# Antibody substitutions at a surface of a Burkholderia L,D-TPase domain

A protein surface that mixes aromatic, aliphatic and charged groups poses a difficult chemical problem: a binder must cover the nonpolar parts while compensating polar groups for the water they lose. The site considered here, on the L,D-TPase catalytic domain-containing protein from Burkholderia, presented such a mixture across strands and adjoining loops. All binding outcomes reported below, like the structures behind them, were computed rather than measured.

Target sequence: MSSGARRNQQVGGKKSSAAKRIVVDLSNQRVEAFEGAARVFRFDCVTGDSEHPTDRGAFRIMQKYPTYRSRAYDVQMDYAMFFTGDGKALHQYHGPMPLSLVRMARNTVSDWFGSHGCVRLAEADAKRLYDWAPMGTVVQVS

Starting antibody Fv: VH: QVQLVQSGAEVKKPGASVKVSCKAFGYTFTDYWMHWVRQAPGQGLEWVGWIYPPDGTTRYAQKFQGRVTMTRDTSISTAYMELSRLRSDDTAVYYCARSPVDNIERTDSWGQGTMVTVSS VL: DIQMTQSPSSVSASVGDRVTIACQASQYVQDNLNWYQQRPGKAPQLLIYAADNLQSGVPSRFSGSGSGTDFTLTINSLQPEDFATYYCQQHDFLGSTFGGGTKLEIK

Predicted starting complex, target first:
Amino acid sequence: MSSGARRNQQVGGKKSSAAKRIVVDLSNQRVEAFEGAARVFRFDCVTGDSEHPTDRGAFRIMQKYPTYRSRAYDVQMDYAMFFTGDGKALHQYHGPMPLSLVRMARNTVSDWFGSHGCVRLAEADAKRLYDWAPMGTVVQVS
Amino acid sequence: QVQLVQSGAEVKKPGASVKVSCKAFGYTFTDYWMHWVRQAPGQGLEWVGWIYPPDGTTRYAQKFQGRVTMTRDTSISTAYMELSRLRSDDTAVYYCARSPVDNIERTDSWGQGTMVTVSS
Amino acid sequence: DIQMTQSPSSVSASVGDRVTIACQASQYVQDNLNWYQQRPGKAPQLLIYAADNLQSGVPSRFSGSGSGTDFTLTINSLQPEDFATYYCQQHDFLGSTFGGGTKLEIK
């Protein structure tokens, strides 16, 4: 069976030798992962709504946690990859509704399902992205 | 050998500003977070904030929002903390401390501290 | 902000004793909890990070335990050089709070 490491640590002691970047496409609600020119992942996501938008721009993963409890919102954020200083992250979606439904209703299924500007992914997708992305990976939001 | 060397003691009047420096030696400056922590005489430790040296991103404790500015100069491996509108209860030793970018909580080296005294 | 309550505020113990120091967070902090030793006139030194990880170079008589809200630092077989003040700290990407400290006096 897979590893039972106490803390699922990103092996972040070495700088990436390949140019890894994450592209968050706000229009299409997708996350794409690249190694150089090669796209290695494409995942559906849900980003921030009009009241709590996901910031456009170039960022970097500054901290990762395999599990994290958001103290401000008292919610569990798993496979968290923080990329802004104000606490926005890519992470696993844990809501009661399927992610596909939340994607369809993003701006109308407000703050209970709102991301507060975070980029939410299905569990398997969040884990794959987390395991792949070292600290300092570029996060381009457009 | 890893070393964080801070600027010398400061004496300030209420309402002034102070800027403390922390110069890093013996490691790659941009591989580590820089934290600032203070300690009033006879009191405990208080976190002020952190700076991420690669791009200068900062986060400050709520208590210091609007009064603290953290900056860095990567060309000379130096971090700075500026505290404005000083009051007597800002009298403290101010420490810088580093942690690896991949393990923010592991503050494995500290500066010697800079005493800032605010007196009227 | 998270509040960290540390107890006792001071303790006297003899060389060779086992000493425990407790730290309680006002909210769940998972394992984002550090322990520091501070000798008089010196900067703090990290002992334990992430609740139970021993920092390199720290003697094995120090250990940490706990998760969530309740944490303990244990010093087995107390030595004369362990006279110091000990602090816990909740610390993660979004912020940090220290406990009030525990002064350990060797007697």

Residues were numbered sequentially along each chain. Each trial made one substitution in the best design so far, termed the reference.

## Light-chain Phe93 to His

Changing light-chain Phe93 to His was predicted to diminish binding sharply. In CDR-L3, the phenylalanine had rested against target Met62, Gln63, Tyr65, Phe82 and Thr84, with its backbone hydrogen-bonded to Tyr65. The variant could not be placed reliably on the target, suggesting that a smaller, more polar ring suited this largely nonpolar patch poorly.

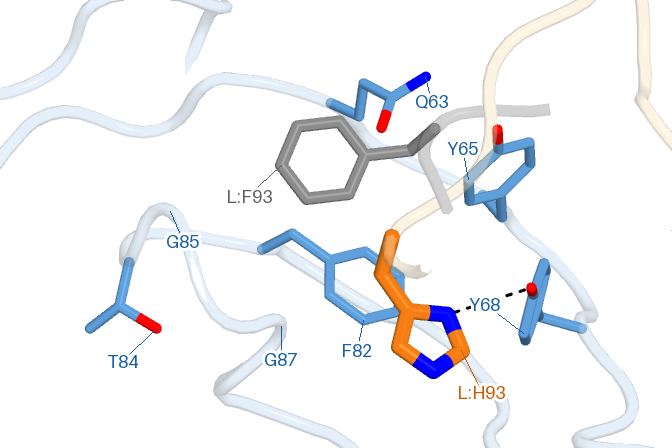
Light-chain Phe93 (gray) to His (orange), with target residues including Tyr65 and Phe82 in blue. These views use one predicted model apiece and draw its polar contacts as dashes; the text goes by what most predictions agree on, which may be fewer bonds.

## Light-chain Val29 to Gln

Light-chain Val29 to Gln left predicted binding about the same and was not retained. Neither residue made steady target contact from this CDR-L1 position. Elsewhere, heavy-chain Glu105 gained a hydrogen bond to target Tyr65 while light-chain Gln30 lost one to the target Thr67 backbone, changes that may have offset each other.

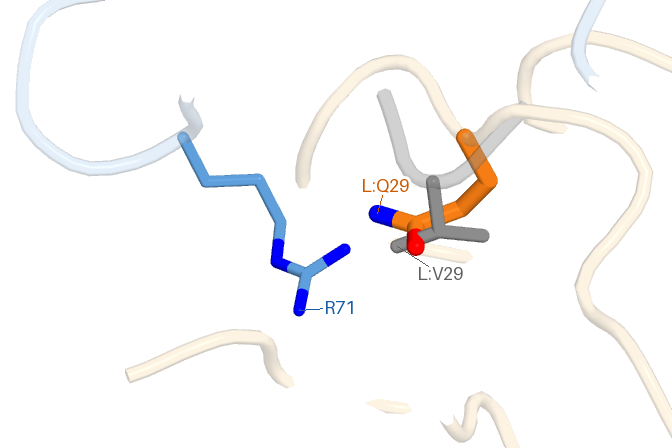
Light-chain Val29 to Gln, shown with target Arg71.

## Light-chain Gln30 to Leu

The light-chain Gln30 to Leu variant was predicted to bind far worse. This CDR-L1 glutamine had hydrogen-bonded to the backbone of target Thr67 and Arg69 and to the Thr67 side chain. A leucine side chain cannot form such bonds, which probably explained why no dependable binding geometry emerged.

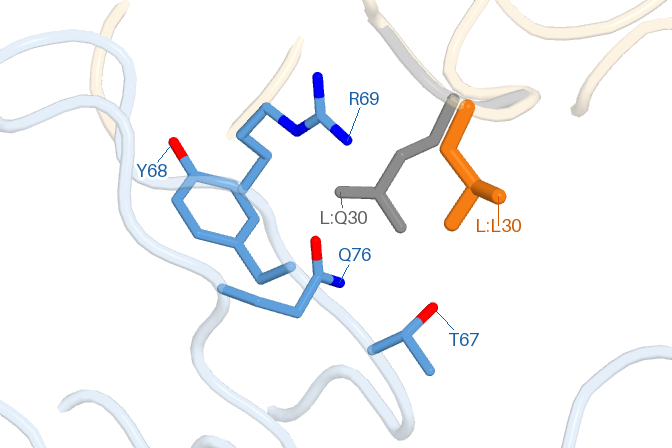
Light-chain Gln30 to Leu, superimposed on the reference pose beside target Thr67 and Arg69.

## Heavy-chain Tyr52 to Phe

Predicted binding was essentially unchanged by heavy-chain Tyr52 to Phe, and tyrosine was kept. Either ring in this CDR-H2 position lay against target Met62, so the hydroxyl appeared dispensable. A new hydrogen bond from the light-chain Leu94 backbone to target Arg71 brought no evident advantage.

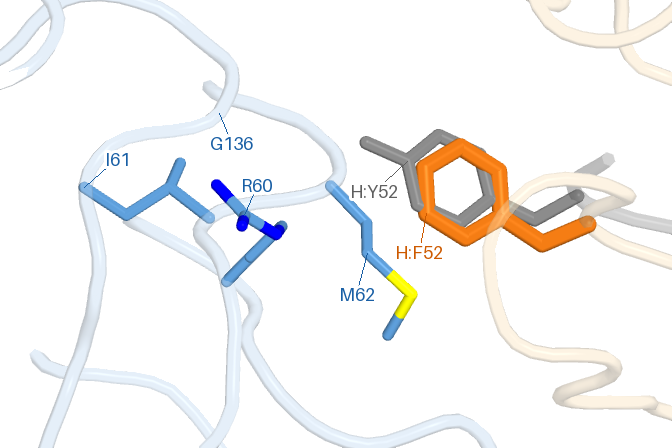
Heavy-chain Tyr52 to Phe, with target Arg60, Ile61 and Met62.

## Heavy-chain Ile104 to Gln

Heavy-chain Ile104 to Gln was predicted to boost binding, and the variant became the reference. The CDR-H3 isoleucine had packed against target Gln63, which glutamine only grazed, and heavy-chain Asp102 lost its contact with target Met135. These reduced contacts did not explain the gain, although an amide may have been better suited to a partly solvated position.

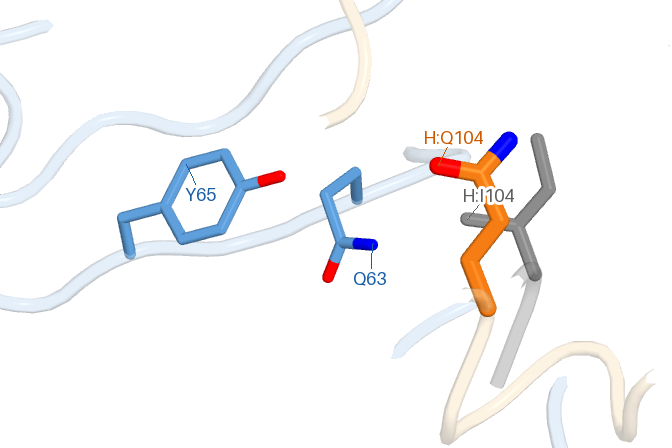
Heavy-chain Ile104 to Gln, with target Gln63 and Tyr65.

## Heavy-chain Asn103 to Trp

With heavy-chain Asn103 changed to Trp, the antibody was predicted to bind much worse. The CDR-H3 asparagine had only brushed target Arg7, and the variant had no well-defined placement. Since little direct contact was at stake, the bulky indole may have crowded the interface or altered the loop.

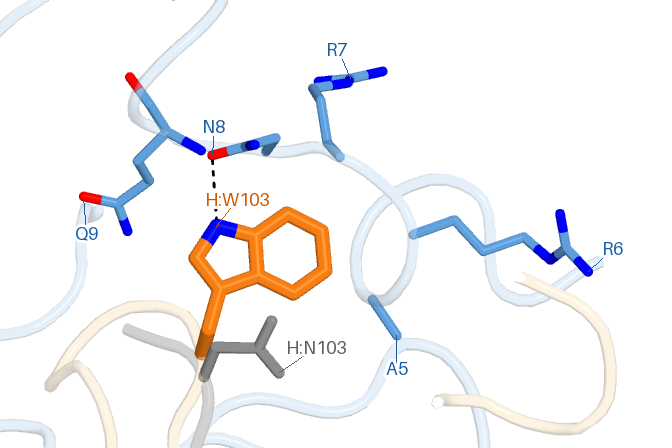
Heavy-chain Asn103 to Trp, with the target segment from Ala5 to Gln9.

## Light-chain Asp92 to Tyr

Light-chain Asp92 to Tyr was predicted to diminish binding greatly. From CDR-L3, the aspartate had formed a salt bridge with target Arg71 and both packed against and hydrogen-bonded to target Tyr68. Tyrosine removed the charge and added bulk, either of which could explain the lack of a credible modelled complex.

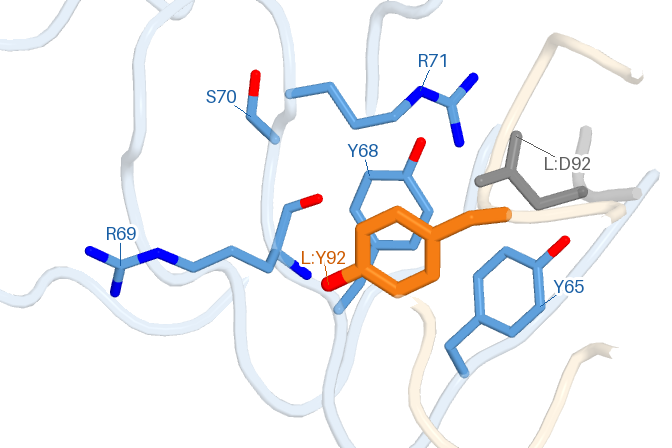
Light-chain Asp92 to Tyr, superimposed on the reference pose beside target Tyr68 and Arg71.

## Light-chain Phe93 to Ile

The light-chain Phe93 to Ile variant was predicted to bind worse. Isoleucine preserved packing with target Gln63 and Phe82 and the backbone hydrogen bond to Tyr65, but no longer packed against Met62, Tyr65 or Thr84. Light-chain Leu94 also lost a contact with target Phe82. Hydrophobicity alone apparently could not replace the reach of a flat ring.

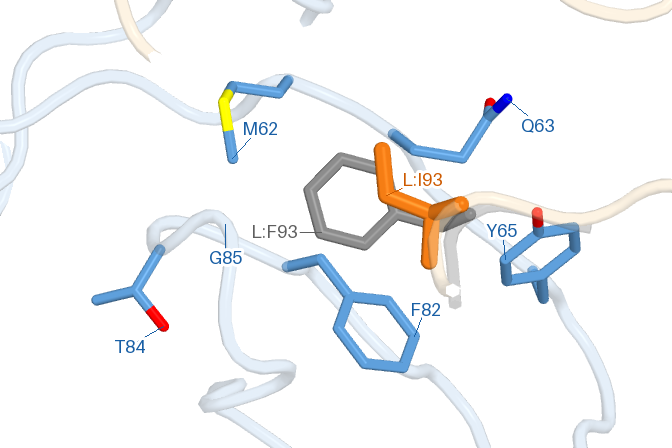
Light-chain Phe93 to Ile, with target Met62, Gln63, Tyr65 and Phe82.

## Heavy-chain Arg59 to Asn

Changing heavy-chain Arg59 to Asn was predicted to boost binding, and the substitution was carried forward. The CDR-H2 arginine had hydrogen-bonded to the backbone of target Gly85, whereas asparagine scarcely reached that residue. The contacts offered no clear reason for the improvement; possibly, confining a long, charged side chain had cost more than its bond returned.

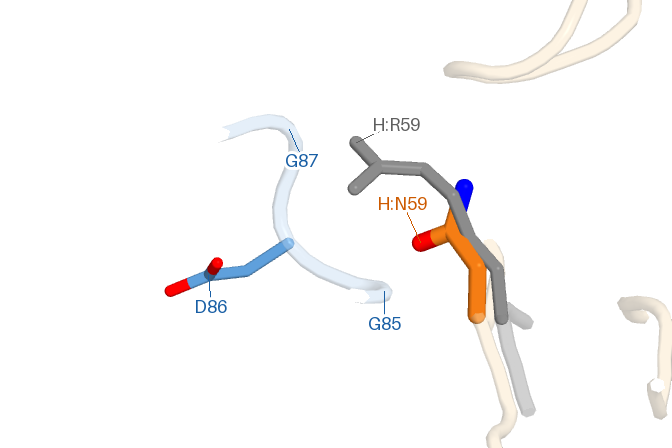
Heavy-chain Arg59 to Asn, with target Gly85, Asp86 and Gly87.

## Heavy-chain Trp50 to Tyr

Heavy-chain Trp50 to Tyr gave a variant predicted to bind far worse. The CDR-H2 tryptophan had made only marginal contact with target Gly85, yet without it the antibody's placement became uncertain. The indole may therefore have supported the shape of the binding loops.

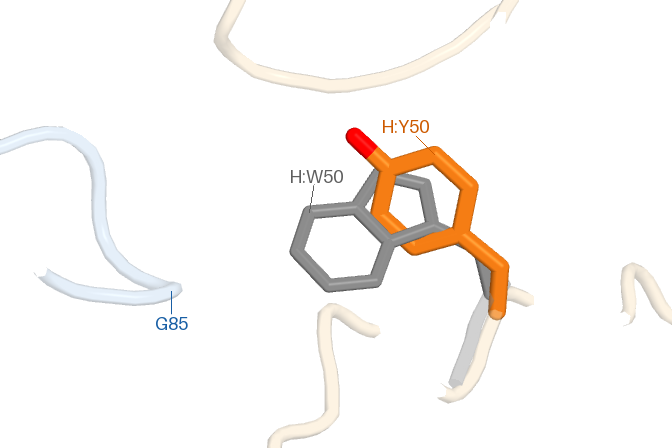
Heavy-chain Trp50 to Tyr, superimposed on the reference pose beside target Gly85.

## Light-chain Asp92 to Val

Light-chain Asp92 to Val was predicted to diminish binding severely. Valine could reproduce neither the salt bridge to target Arg71 nor the hydrogen bond to target Tyr68, and no reliable complex resulted. Because a compact replacement fared poorly, as tyrosine had, loss of the carboxylate seemed the likely common cause.

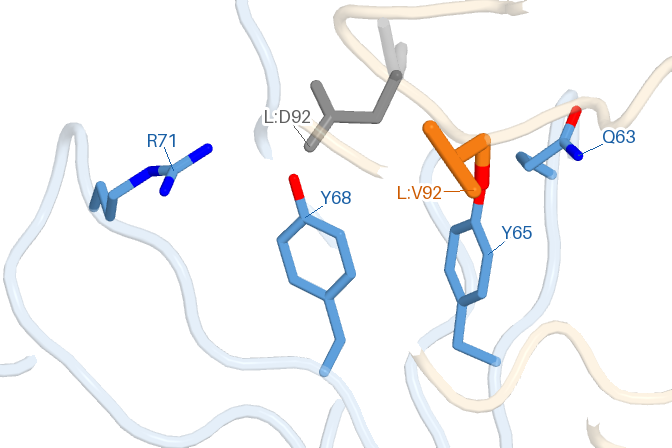
Light-chain Asp92 to Val, with target Tyr65, Tyr68 and Arg71.

## Light-chain Phe93 to Val

With light-chain Phe93 changed to Val, the design was predicted to bind much worse. The ring's broad contact around target Tyr65 and Phe82 gave way to an unresolved binding mode. Valine, shorter than isoleucine, presumably filled even less of that space.

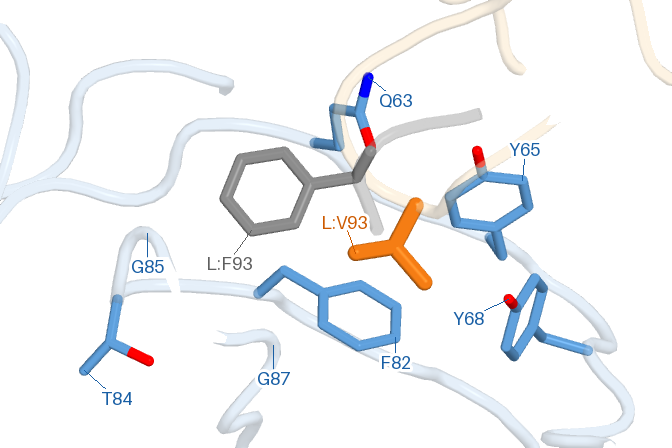
Light-chain Phe93 to Val, with target Tyr65, Phe82 and Thr84.

## Light-chain Asn32 to Phe

The light-chain Asn32 to Phe variant was predicted to bind better and became the reference. Asparagine had made no persistent target contact from CDR-L1, whereas phenylalanine lay against target Tyr65 and Tyr68. This added aromatic packing plausibly outweighed the lost contact between light-chain Leu94 and target Phe82.

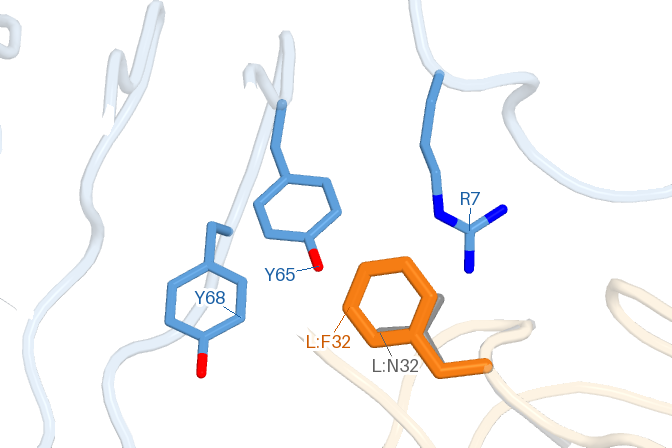
Light-chain Asn32 to Phe, with target Arg7, Tyr65 and Tyr68.

## Heavy-chain Asn59 to Asp

Heavy-chain Asn59 to Asp was predicted to diminish binding sharply. Both residues only skimmed target Gly85, but the antibody shifted on the target. Their similar shapes pointed to charge as the cause, perhaps through repulsion from neighbouring target Asp86 or the cost of desolvating a carboxylate.

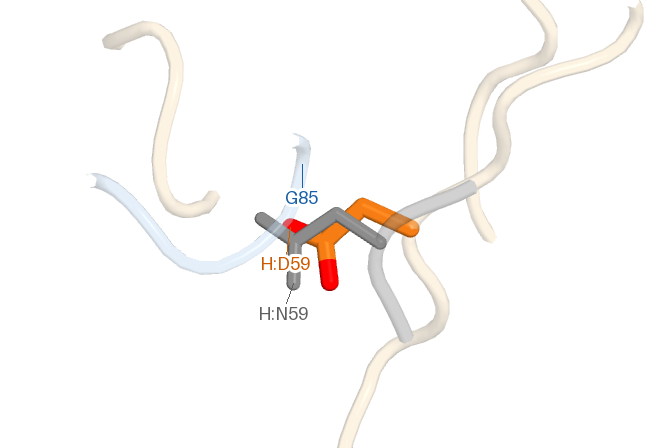
Heavy-chain Asn59 to Asp, shown with target Gly85.

## Light-chain Phe32 to Tyr

Changing light-chain Phe32 to Tyr was predicted to diminish binding. The ring still met target Tyr65 and Tyr68, and hydrogen bonds appeared from the new tyrosine to the target Thr67 backbone and from light-chain Gln30 to the Thr67 side chain. However, the antibody moved, suggesting that accommodating the hydroxyl compromised the wider fit.

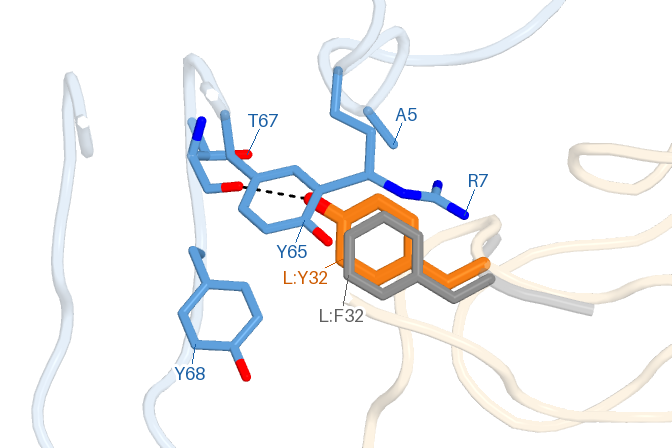
Light-chain Phe32 to Tyr, with target Tyr65, Thr67 and Tyr68.

## Heavy-chain Asn59 to Pro

The heavy-chain Asn59 to Pro variant was predicted to bind far worse. Contact with target Gly85 remained minimal, but the binding geometry changed. Proline restricts the backbone and lacks an amide hydrogen, so it may have distorted this part of CDR-H2.

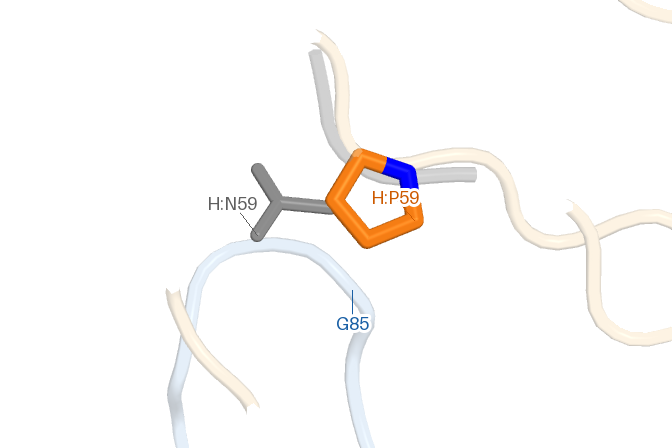
Heavy-chain Asn59 to Pro, shown with target Gly85.

## Light-chain Gly95 to Glu

Light-chain Gly95 to Glu had little effect on predicted binding and was not adopted. A glancing CDR-L3 contact with target Arg71 became a salt bridge, and the light-chain Tyr28 backbone gained a hydrogen bond to the same arginine. Desolvation or the loss of glycine's flexibility may have cancelled these gains.

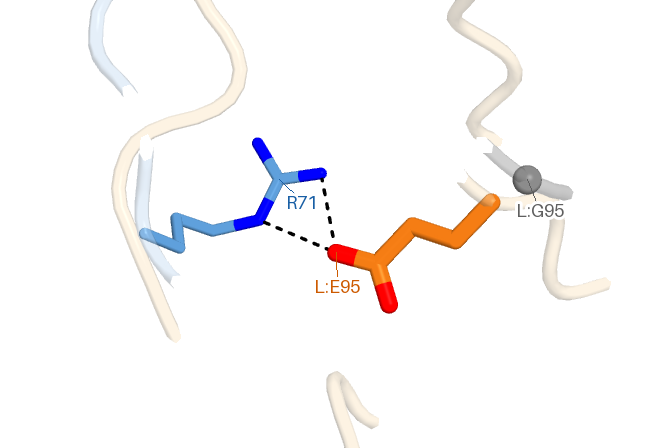
Light-chain Gly95 to Glu, shown with target Arg71.

## Heavy-chain Ile104 to Gln and Arg59 to Asn with light-chain Asn32 to Phe

The best design combined these three substitutions. It was predicted to bind far better than the starting antibody, and its interface was modelled with confidence.

Final design: VH: QVQLVQSGAEVKKPGASVKVSCKAFGYTFTDYWMHWVRQAPGQGLEWVGWIYPPDGTTNYAQKFQGRVTMTRDTSISTAYMELSRLRSDDTAVYYCARSPVDNQERTDSWGQGTMVTVSS VL: DIQMTQSPSSVSASVGDRVTIACQASQYVQDFLNWYQQRPGKAPQLLIYAADNLQSGVPSRFSGSGSGTDFTLTINSLQPEDFATYYCQQHDFLGSTFGGGTKLEIK

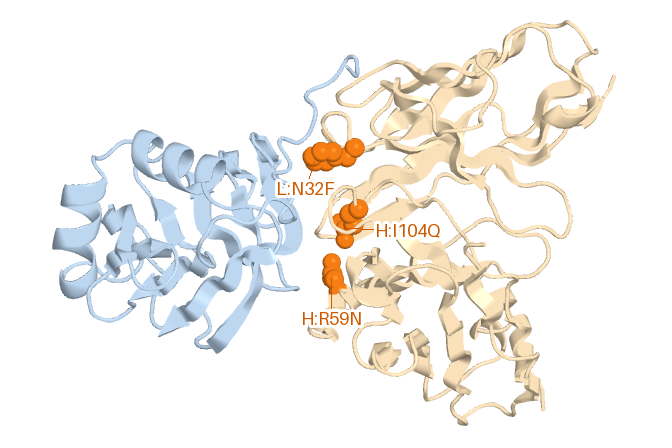
The final complex, with the target pale blue, the antibody pale orange and side chains differing from the start as orange spheres.

## What the predictions favored

The modelled interface rested chiefly on the light chain. The predictions favored phenylalanine at light-chain positions 32 and 93, covering the target's aromatic patch of Tyr65, Tyr68 and Phe82. They also favored an amide at light-chain Gln30 for the target backbone at Thr67 and Arg69, and a carboxylate at light-chain Asp92 for target Tyr68 and Arg71. Light-chain Ile2, Tyr28 and Leu94 added packing but were not varied.

Heavy-chain Trp33, Tyr52 and Thr57 gathered around target Met62, with phenylalanine tolerated at position 52. At the margins, the predictions preferred the neutral amides of heavy-chain Asn59 and Gln104, and retention of heavy-chain Trp50 and Asn103.

The light-chain choices to avoid were histidine or aliphatic residues at 93, loss of the polar groups at 30 and 92, and a ring hydroxyl at 32. In the heavy chain, they were aspartate or proline at 59, tyrosine at 50 and tryptophan at 103. Extra hydrogen bonds or salt bridges did not in themselves improve predicted binding.